# Antibody Fv mutations against a BrnT family toxin

The target is a BrnT family toxin from Alphaproteobacteria.

Target sequence: MTFEWDDEKNTSNVAKHGLSFETACRIFEGVVISASDDRFDYGEVRTNSIGAIDGVAIVVVTHTDRNGRIRLISARPAKRKERARYAQALQERAQPG

Starting Fv, numbered sequentially along each chain: VH: QVQLQESGPGLVKPSETLSLTCTVSGFSMSNLLIHWVRQAPGKGLEWLGVISGTGNTYYNTPFTSRLTISVDTSKNQFSLKLSSVTAADTAVYYCARAKFDYFDHWGQGTLVTVSS VL: EIVLTQSPDFQSVTPKEKVTITCRASQSVRIVLHWYQQKPDQSPKLLIKHASLLQSGIPSRFSGSGSGTDFTLTINSLEAEDAATYYCQQSLSRPFTFGQGTKLEIK

In silico complex, binder last:
């Protein structure tokens, strides 16, 4: 899995959220919940992925596909409902059957 | 106003369990991470692990068999237990707050000496 | 594990001088490197986050630069209160690690 981003957007994301894209991309090492935003016709599909940094900090990463690479657009702390949705998804995966 | 305060016994005998608490005030648990970092006298800083306000943890590899970090949200308290201590565990122990990857608030630290 | 090596270990400095401390990582940490100041008998204090972003409340004489493996903390006009030990810390990968520290002492 390979990642890319605009360095200036990374800097602004750190200033706004205290979260670098280098740190945020670590969610893809574990379980992520993804949903596409199909309301836009930008010529590329945006995806919102909820995941955990080191299994501990829940964040939402907005990204798009660029020739098989994951391009990060923004990253932020997950809100309460998003954290609950992530926890529910983990429970469902832990109980296959 | 964000405050962190470590507390616990200053002296622990070898082979026993070191037990510390970190009492936290002035912030919401929802987006918060508490890290534990220690510093042996005259030495540098060593990262031990992290816990979220919901109890999820990650430990530094050498400590996984001896270290337990936990949270009691009703008391705004985080706890650290380190079992089977030796003189090598003598250190000042800090709890520190991070949003994600840097420590923007630190407790004052508490010295734990492991001695007979 | 990513090893951070600071240079120098110790430096005796005169007020108003420019001071430069370096941190070299054993592999790239990109920009995920932070600097802390620790005065005797005190807890560490965050100075610089993500290589170059000054923490709120820190005097502008402190600055940071670098990316990848080579990082620099600069104090542009040293003040007596800046006598302390300085640590770099990376959090790109687990475990989080600190440099061994650089002690600044006033002549």
């Amino acid at each position: 899995m390979t990642f890319e981003w605009d360095d200036e957007k990374n800097t602004s994301n750190v200033a706004k959220h205290g979260l670098s894209f280098e740190t945020a991309c670590r969610i893809f090492e574990g379980v992520v919940i993804s949903a596409s935003d199909d309301r836009f016709d930008y010529g590329e599909v945006r995806t919102n992925s909820i995941g955990a940094i080191d299994g501990v900090a829940i964040v939402v990463v907005t990204h798009t596909d660029r020739n098989g690479r994951i391009r990060l657009i923004s990253a932020r702390p997950a809100k309460r409902k998003e954290r609950a949705r992530y926890a529910q998804a983990l429970q469902e995966r832990a109980q296959p059957g | 106003q964000v405050q962190l305060q470590e507390s616990g016994p200053g002296l622990v005998k070898p082979s026993e369990t070191l037990s510390l608490t970190c009492t936290v005030s002035g912030f919401s648990m929802s987006n918060l991470l508490i890290h534990w970092v220690r510093q042996a006298p005259g030495k540098g800083l060593e990262w031990l692990g992290v816990i979220s306000g919901t109890g999820n943890t990650y430990y530094n590899t050498p400590f996984t068999s001896r270290l337990t970090i936990s949270v009691d949200t009703s008391k705004n308290q985080f706890s650290l237990k380190l079992s089977s201590v030796t003189a090598a565990d003598t250190a000042v122990y800090y709890c520190a707050r991070a949003k994600f990857d840097y420590f923007d608030h630190w407790g004052q630290g508490t010295l734990v000496t492991v001695s007979s | 594990e990513i090893v951070l090596t600071q240079s120098p270990d110790f430096q005796s400095v005169t007020p108003k001088e420019k001071v430069t401390i370096t941190c070299r990582a054993s592999q790239s940490v990109r920009i995920v490197l932070h600097w802390y100041q620790q005065k005797p008998d005190q807890s560490p204090k965050l100075l610089i986050k993500h290589a170059s972003l000054l923490q709120s409340g820190i005097p502008s004489r402190f600055s940071g630069s670098g990316s990848g493996t080579d990082f620099t903390l600069t104090i542009n006009s040293l003040e007596a209160e800046d006598a302390a030990t300085y640590y770099c810390q990376q959090s790109l990968s687990r475990p989080f690690t600190f440099g061994q520290g650089t002690k600044l002492e006033i002549k």

The structures and binding effects described here are inferred by computation, and none has been measured.

## Heavy leucine 33 to lysine, serine 52 to tyrosine, tyrosine 58 to isoleucine and lysine 99 to arginine

These four mutations sharply reduce predicted binding relative to the starting design. Heavy Leu33 and Ser52 originally rest against target Val56, with Leu33 also reaching Ala57. Charge and bulk may suit this hydrophobic patch poorly, but the variant cannot be placed reliably enough to tell.

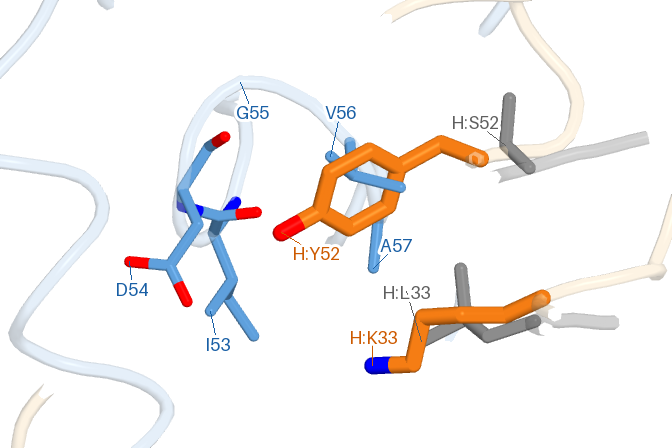
Heavy serine 52 to tyrosine and leucine 33 to lysine, overlaid on the earlier pose near target Val56 and Ala57, with old side chains gray, new ones orange and target residues blue. In every panel, a dashed line is a polar contact in that particular model; a bond that most other predictions lack is treated as absent in the text.

## Heavy serine 30 to arginine and tyrosine 58 to tryptophan; light arginine 30 to aspartate and leucine 92 to valine

This set comes out far behind in the prediction, leaving its binding geometry uncertain. Light Arg30 and Leu92 start against target Glu22, and heavy Ser30 grazes target Arg83. Both new charges would face like charges, so repulsion is a plausible cause.

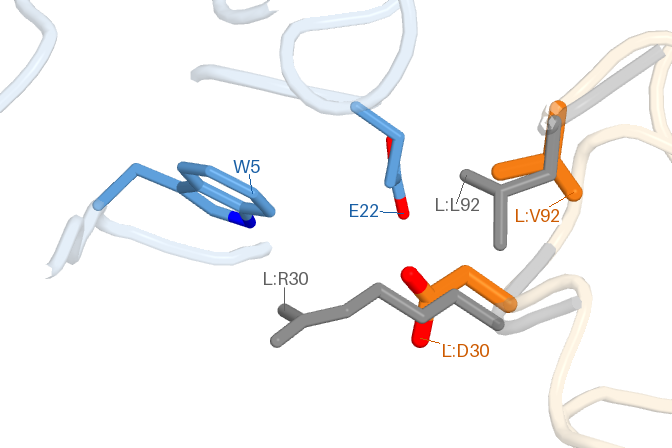
Light arginine 30 to aspartate and leucine 92 to valine, near target Trp5 and Glu22.

## Heavy asparagine 56 to leucine and phenylalanine 100 to isoleucine; light serine 93 to arginine and phenylalanine 96 to tryptophan

Predicted binding is essentially unchanged, and the starting design remains the current lead. Heavy Phe100 contacts target Gly18, Leu19, Ile53, Ala57, Val59 and Pro77, whereas isoleucine keeps only Leu19. Meanwhile heavy Leu56 settles on target Val56, and light Arg93 takes over light Arg94's salt bridge to target Glu29. Light Trp96 makes no lasting contact. Gains and losses may cancel.

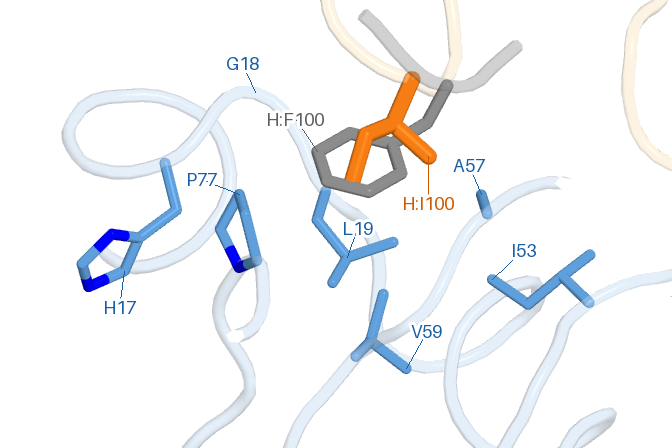
Heavy phenylalanine 100 to isoleucine, among target Leu19, Ile53, Val59 and Pro77.

## Heavy serine 52 to alanine and aspartate 101 to glycine; light arginine 30 to lysine and leucine 53 to tyrosine

The variant is predicted to bind much worse and yields no dependable structure of the complex. Glycine removes the heavy Asp101 side chain that hydrogen-bonds to target Thr23, and tyrosine may crowd target Val14, where light Leu53 sits. The individual effects cannot be separated.

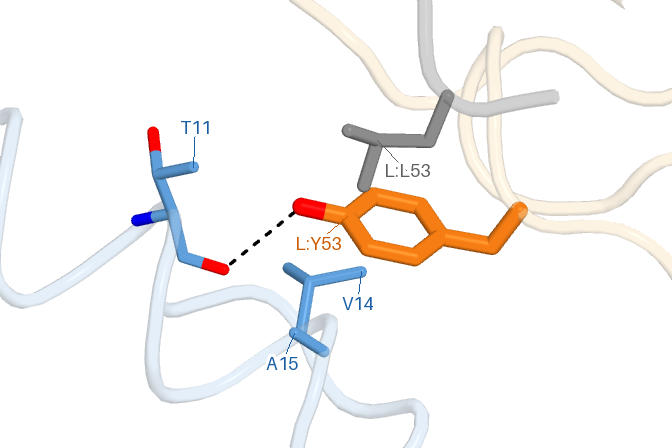
Light leucine 53 to tyrosine, beside target Thr11, Val14 and Ala15.

## Light valine 32 to lysine

This mutation alone is expected to reduce affinity greatly. Light Val32 lies against target Glu22, so lysine might seem a natural partner, yet no convincing docking emerges. The site may lack room for a long, charged side chain.

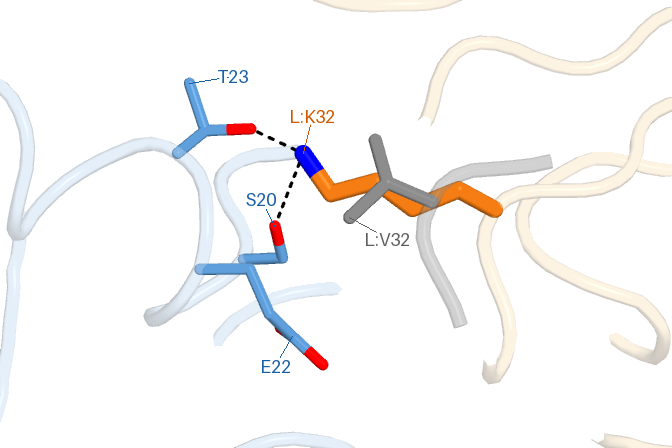
Light valine 32 to lysine, near target Ser20, Glu22 and Thr23.

## Light leucine 92 to histidine

Histidine comes out about level in the prediction and is not kept. Leucine's contact with target Glu22 gives way to a hydrogen bond from the light-chain backbone to target Arg26, while heavy Phe100 loses target Ile53. The exchange appears even.

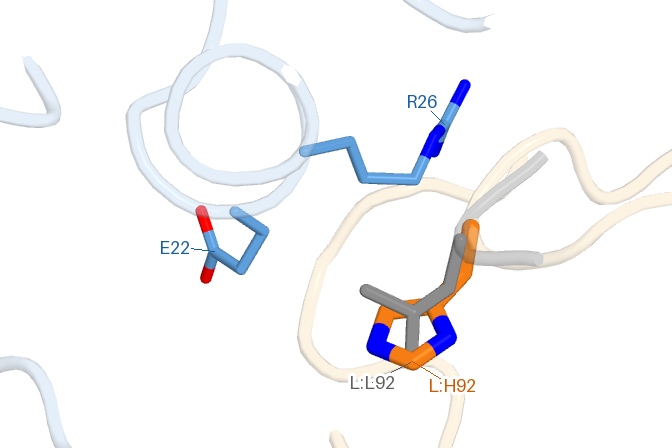
Light leucine 92 to histidine, with target Glu22 and Arg26.

## Heavy threonine 54 to aspartate

The modelled interface improves with aspartate, and this variant becomes the current lead. Heavy Thr54 has no stable partner, but aspartate forms a salt bridge with target Arg83, and heavy Asn31 gains contact with target Pro77. These gains apparently outweigh losing the contact of heavy Phe100 with target Ile53 and the bridge from light Arg94 to target Glu29.

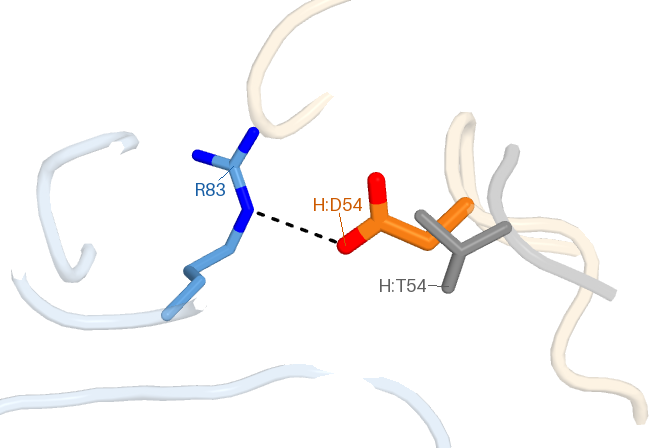
Heavy threonine 54 to aspartate, beside target Arg83.

## Heavy serine 30 to aspartate, asparagine 56 to leucine and tyrosine 102 to phenylalanine; light serine 93 to arginine

Predicted binding is improved, and all four mutations carry forward. Heavy Asp30 turns serine's hydrogen bond with target Arg83 into a salt bridge, and heavy Leu56 adds hydrophobic contact with target Val56. Light Arg93 pairs with target Glu29 despite lying against the like-charged Arg26. Heavy Phe102 covers target Gly18, as tyrosine does. Charge pairing and packing may both contribute.

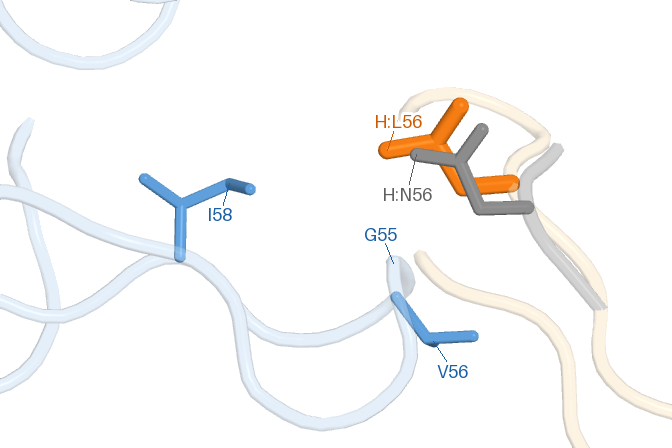
Heavy asparagine 56 to leucine, near target Gly55, Val56 and Ile58.

## Heavy aspartate 54 to serine

With serine, the modelled interface deteriorates, so aspartate stays. The salt bridge to target Arg83 disappears, as do a hydrogen bond from heavy Asp101 to the target Ser20 backbone and light Arg93's packing against target Arg26. Neither serine nor threonine engages the target here, suggesting that the negative charge matters.

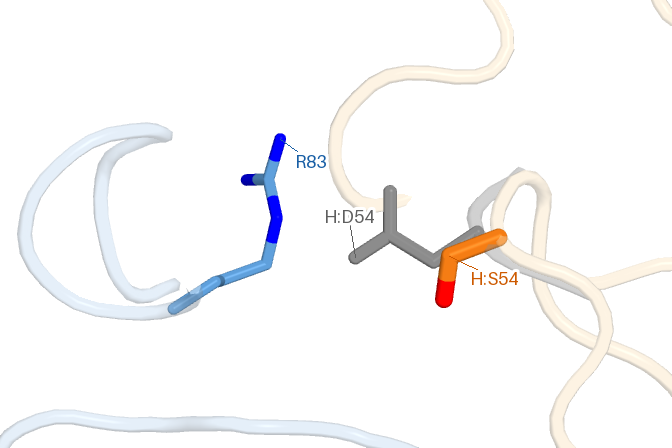
Heavy aspartate 54 to serine, beside target Arg83.

## Heavy asparagine 31 to aspartate and serine 52 to asparagine; light arginine 30 to glycine and isoleucine 31 to lysine

Together these mutations are expected to enhance affinity, and they join the current lead. Heavy Asn52 hydrogen-bonds to the backbone of target Val56, a residue serine only brushes. Heavy Asp30 gains a backbone hydrogen bond to target Arg83, and heavy Lys99 engages target Ala15 and His17.

The other mutations shed contacts: heavy residue 31 releases target Pro77, Ala78 and Arg83, and light residues 30 and 31 largely leave target Glu22. The new hydrogen bonds may compensate, though no mutation is tested alone.

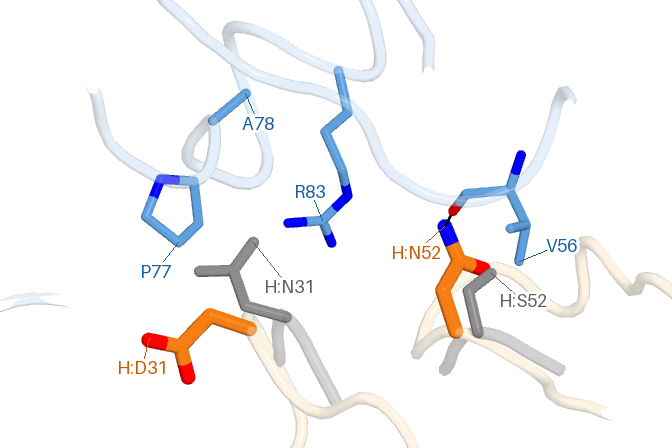
Heavy asparagine 31 to aspartate and serine 52 to asparagine, with target Val56, Pro77 and Arg83.

## Heavy aspartate 30 to glutamate, threonine 57 to isoleucine, phenylalanine 100 to tyrosine and aspartate 101 to lysine

This trial falls far behind the current lead in the prediction. Heavy Asp101 hydrogen-bonds to target Gly18, Ser20 and Thr23. Lysine trades that network for a salt bridge to target Asp54 and an approach to the positive Arg26. Heavy Tyr100 loses target Thr23, Ile53 and Val59, while heavy Glu30 keeps target Arg83 but loses Arg80. Heavy residue 57 stays peripheral. One new ion pair seems insufficient to replace these close fits.

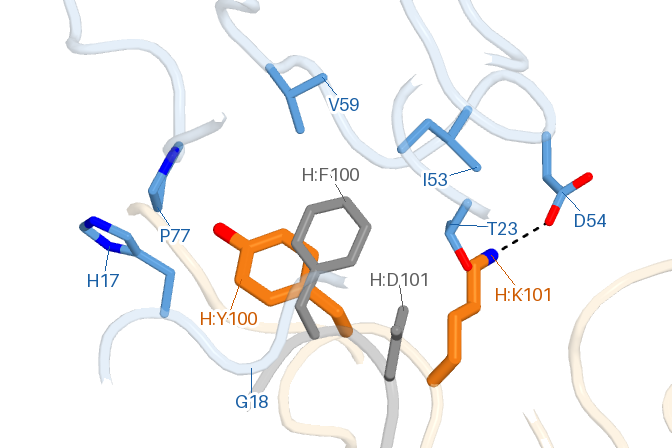
Heavy phenylalanine 100 to tyrosine and aspartate 101 to lysine, near target Thr23, Ile53 and Asp54.

## Heavy phenylalanine 100 to tyrosine and phenylalanine 102 to arginine; light valine 32 to glycine and arginine 94 to leucine

The combination is predicted to bind worse. Heavy Tyr100 loses target Val59 and Pro77, perhaps because its hydroxyl fits the nonpolar pocket poorly. Heavy Arg102 leaves target Gly18 to hydrogen-bond with the Val14 backbone. Light Gly32 no longer reaches target Glu22, and light Leu94 still contacts target Asp54 but cannot form the salt bridge.

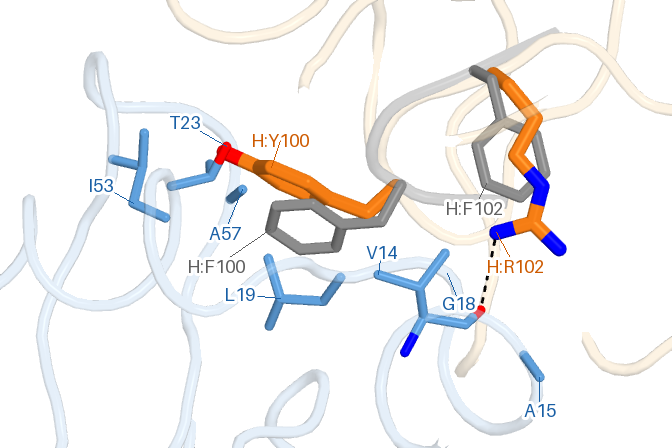
Heavy phenylalanine 100 to tyrosine and phenylalanine 102 to arginine, near target Val14, Gly18 and Leu19.

## Heavy leucine 56 to arginine

Arginine leaves predicted binding about the same, so leucine is retained. Both lie against target Val56, although light Arg94 loses its own contact with that residue. Arginine's aliphatic stem probably stands in for leucine.

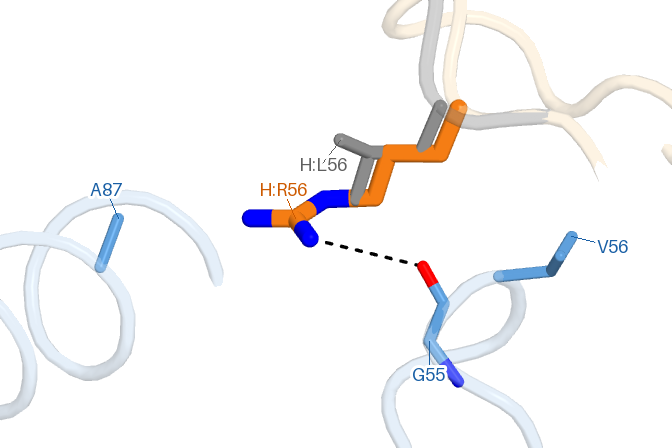
Heavy leucine 56 to arginine, near target Gly55, Val56 and Ala87.

## Heavy aspartate 30 to arginine, lysine 99 to phenylalanine and phenylalanine 102 to tyrosine; light arginine 93 to serine

These mutations are expected to reduce affinity. Heavy Arg30 forfeits the bridge to target Arg83 and puts positive charge beside Arg80. Heavy Phe99 loses lysine's hydrogen bond to target Ala15, and light Ser93 gives up target Glu29. Heavy Tyr102 still covers target Gly18. The lost polar pairings are likely contributors, along with looser packing by heavy Phe100.

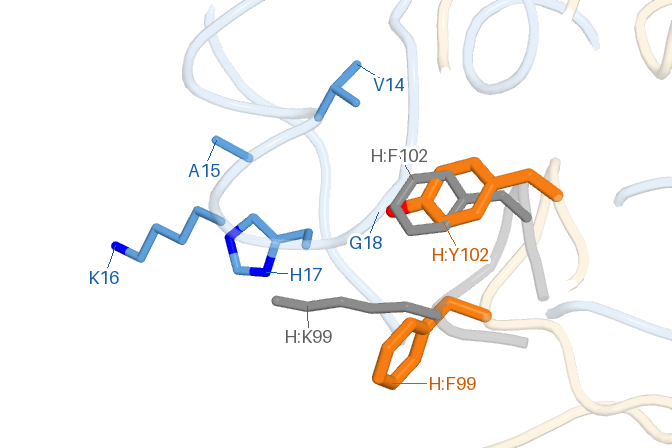
Heavy lysine 99 to phenylalanine and phenylalanine 102 to tyrosine, near target Ala15, His17 and Gly18.

## Heavy asparagine 52 to leucine, phenylalanine 100 to leucine and aspartate 101 to asparagine; light valine 32 to isoleucine

Predicted binding is greatly reduced, and the new contacts cannot be modelled with confidence. Leucine lacks the amide with which heavy Asn52 bonds to target Val56. The other mutations look conservative, but they shrink the pocket-filling heavy Phe100, neutralize heavy Asp101 and add bulk beside target Glu22. Any of these could contribute.

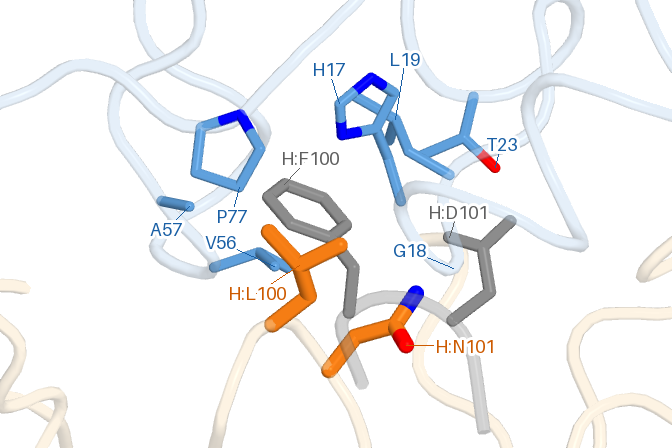
Heavy phenylalanine 100 to leucine and aspartate 101 to asparagine, near target Gly18, Leu19 and Thr23.

## The resulting design and what the target favors

The best design overall is predicted to bind far better than the start. Its mutations give it heavy Asp30, Asp31, Asn52, Asp54, Leu56 and Phe102, and light Gly30, Lys31 and Arg93.

Final sequence: VH: QVQLQESGPGLVKPSETLSLTCTVSGFSMDDLLIHWVRQAPGKGLEWLGVINGDGLTYYNTPFTSRLTISVDTSKNQFSLKLSSVTAADTAVYYCARAKFDFFDHWGQGTLVTVSS VL: EIVLTQSPDFQSVTPKEKVTITCRASQSVGKVLHWYQQKPDQSPKLLIKHASLLQSGIPSRFSGSGSGTDFTLTINSLEAEDAATYYCQQSLRRPFTFGQGTKLEIK

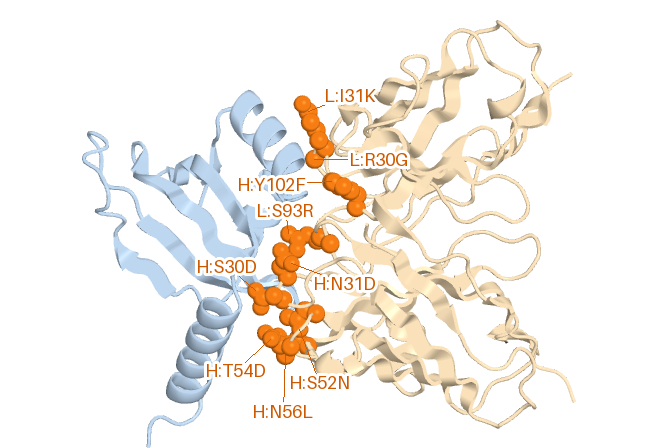
The whole final complex, with the target pale blue, the binder pale orange and side chains that differ from the start as orange spheres.

At the center, the predictions favor heavy Phe100 in the hydrophobic pocket around target Leu19, and heavy Asp101 hydrogen-bonding to target Ser20 and Thr23. Around these, they favor complementary charges: aspartates at heavy 30 and 54 for target Arg83, and arginines at light 93 and 94 for target Glu29 and Asp54. Heavy Asp54 is the only gain isolated by single mutations. Target Val56 suits a backbone hydrogen-bond partner at heavy 52 and an aliphatic surface, from leucine or arginine, at heavy 56.

The predictions argue against lysine in place of the compact light Val32. Less certainly, because the mutations come in groups, they disfavor positive charge at heavy 30 or 33, tyrosine at heavy 100, and replacing heavy Asp101.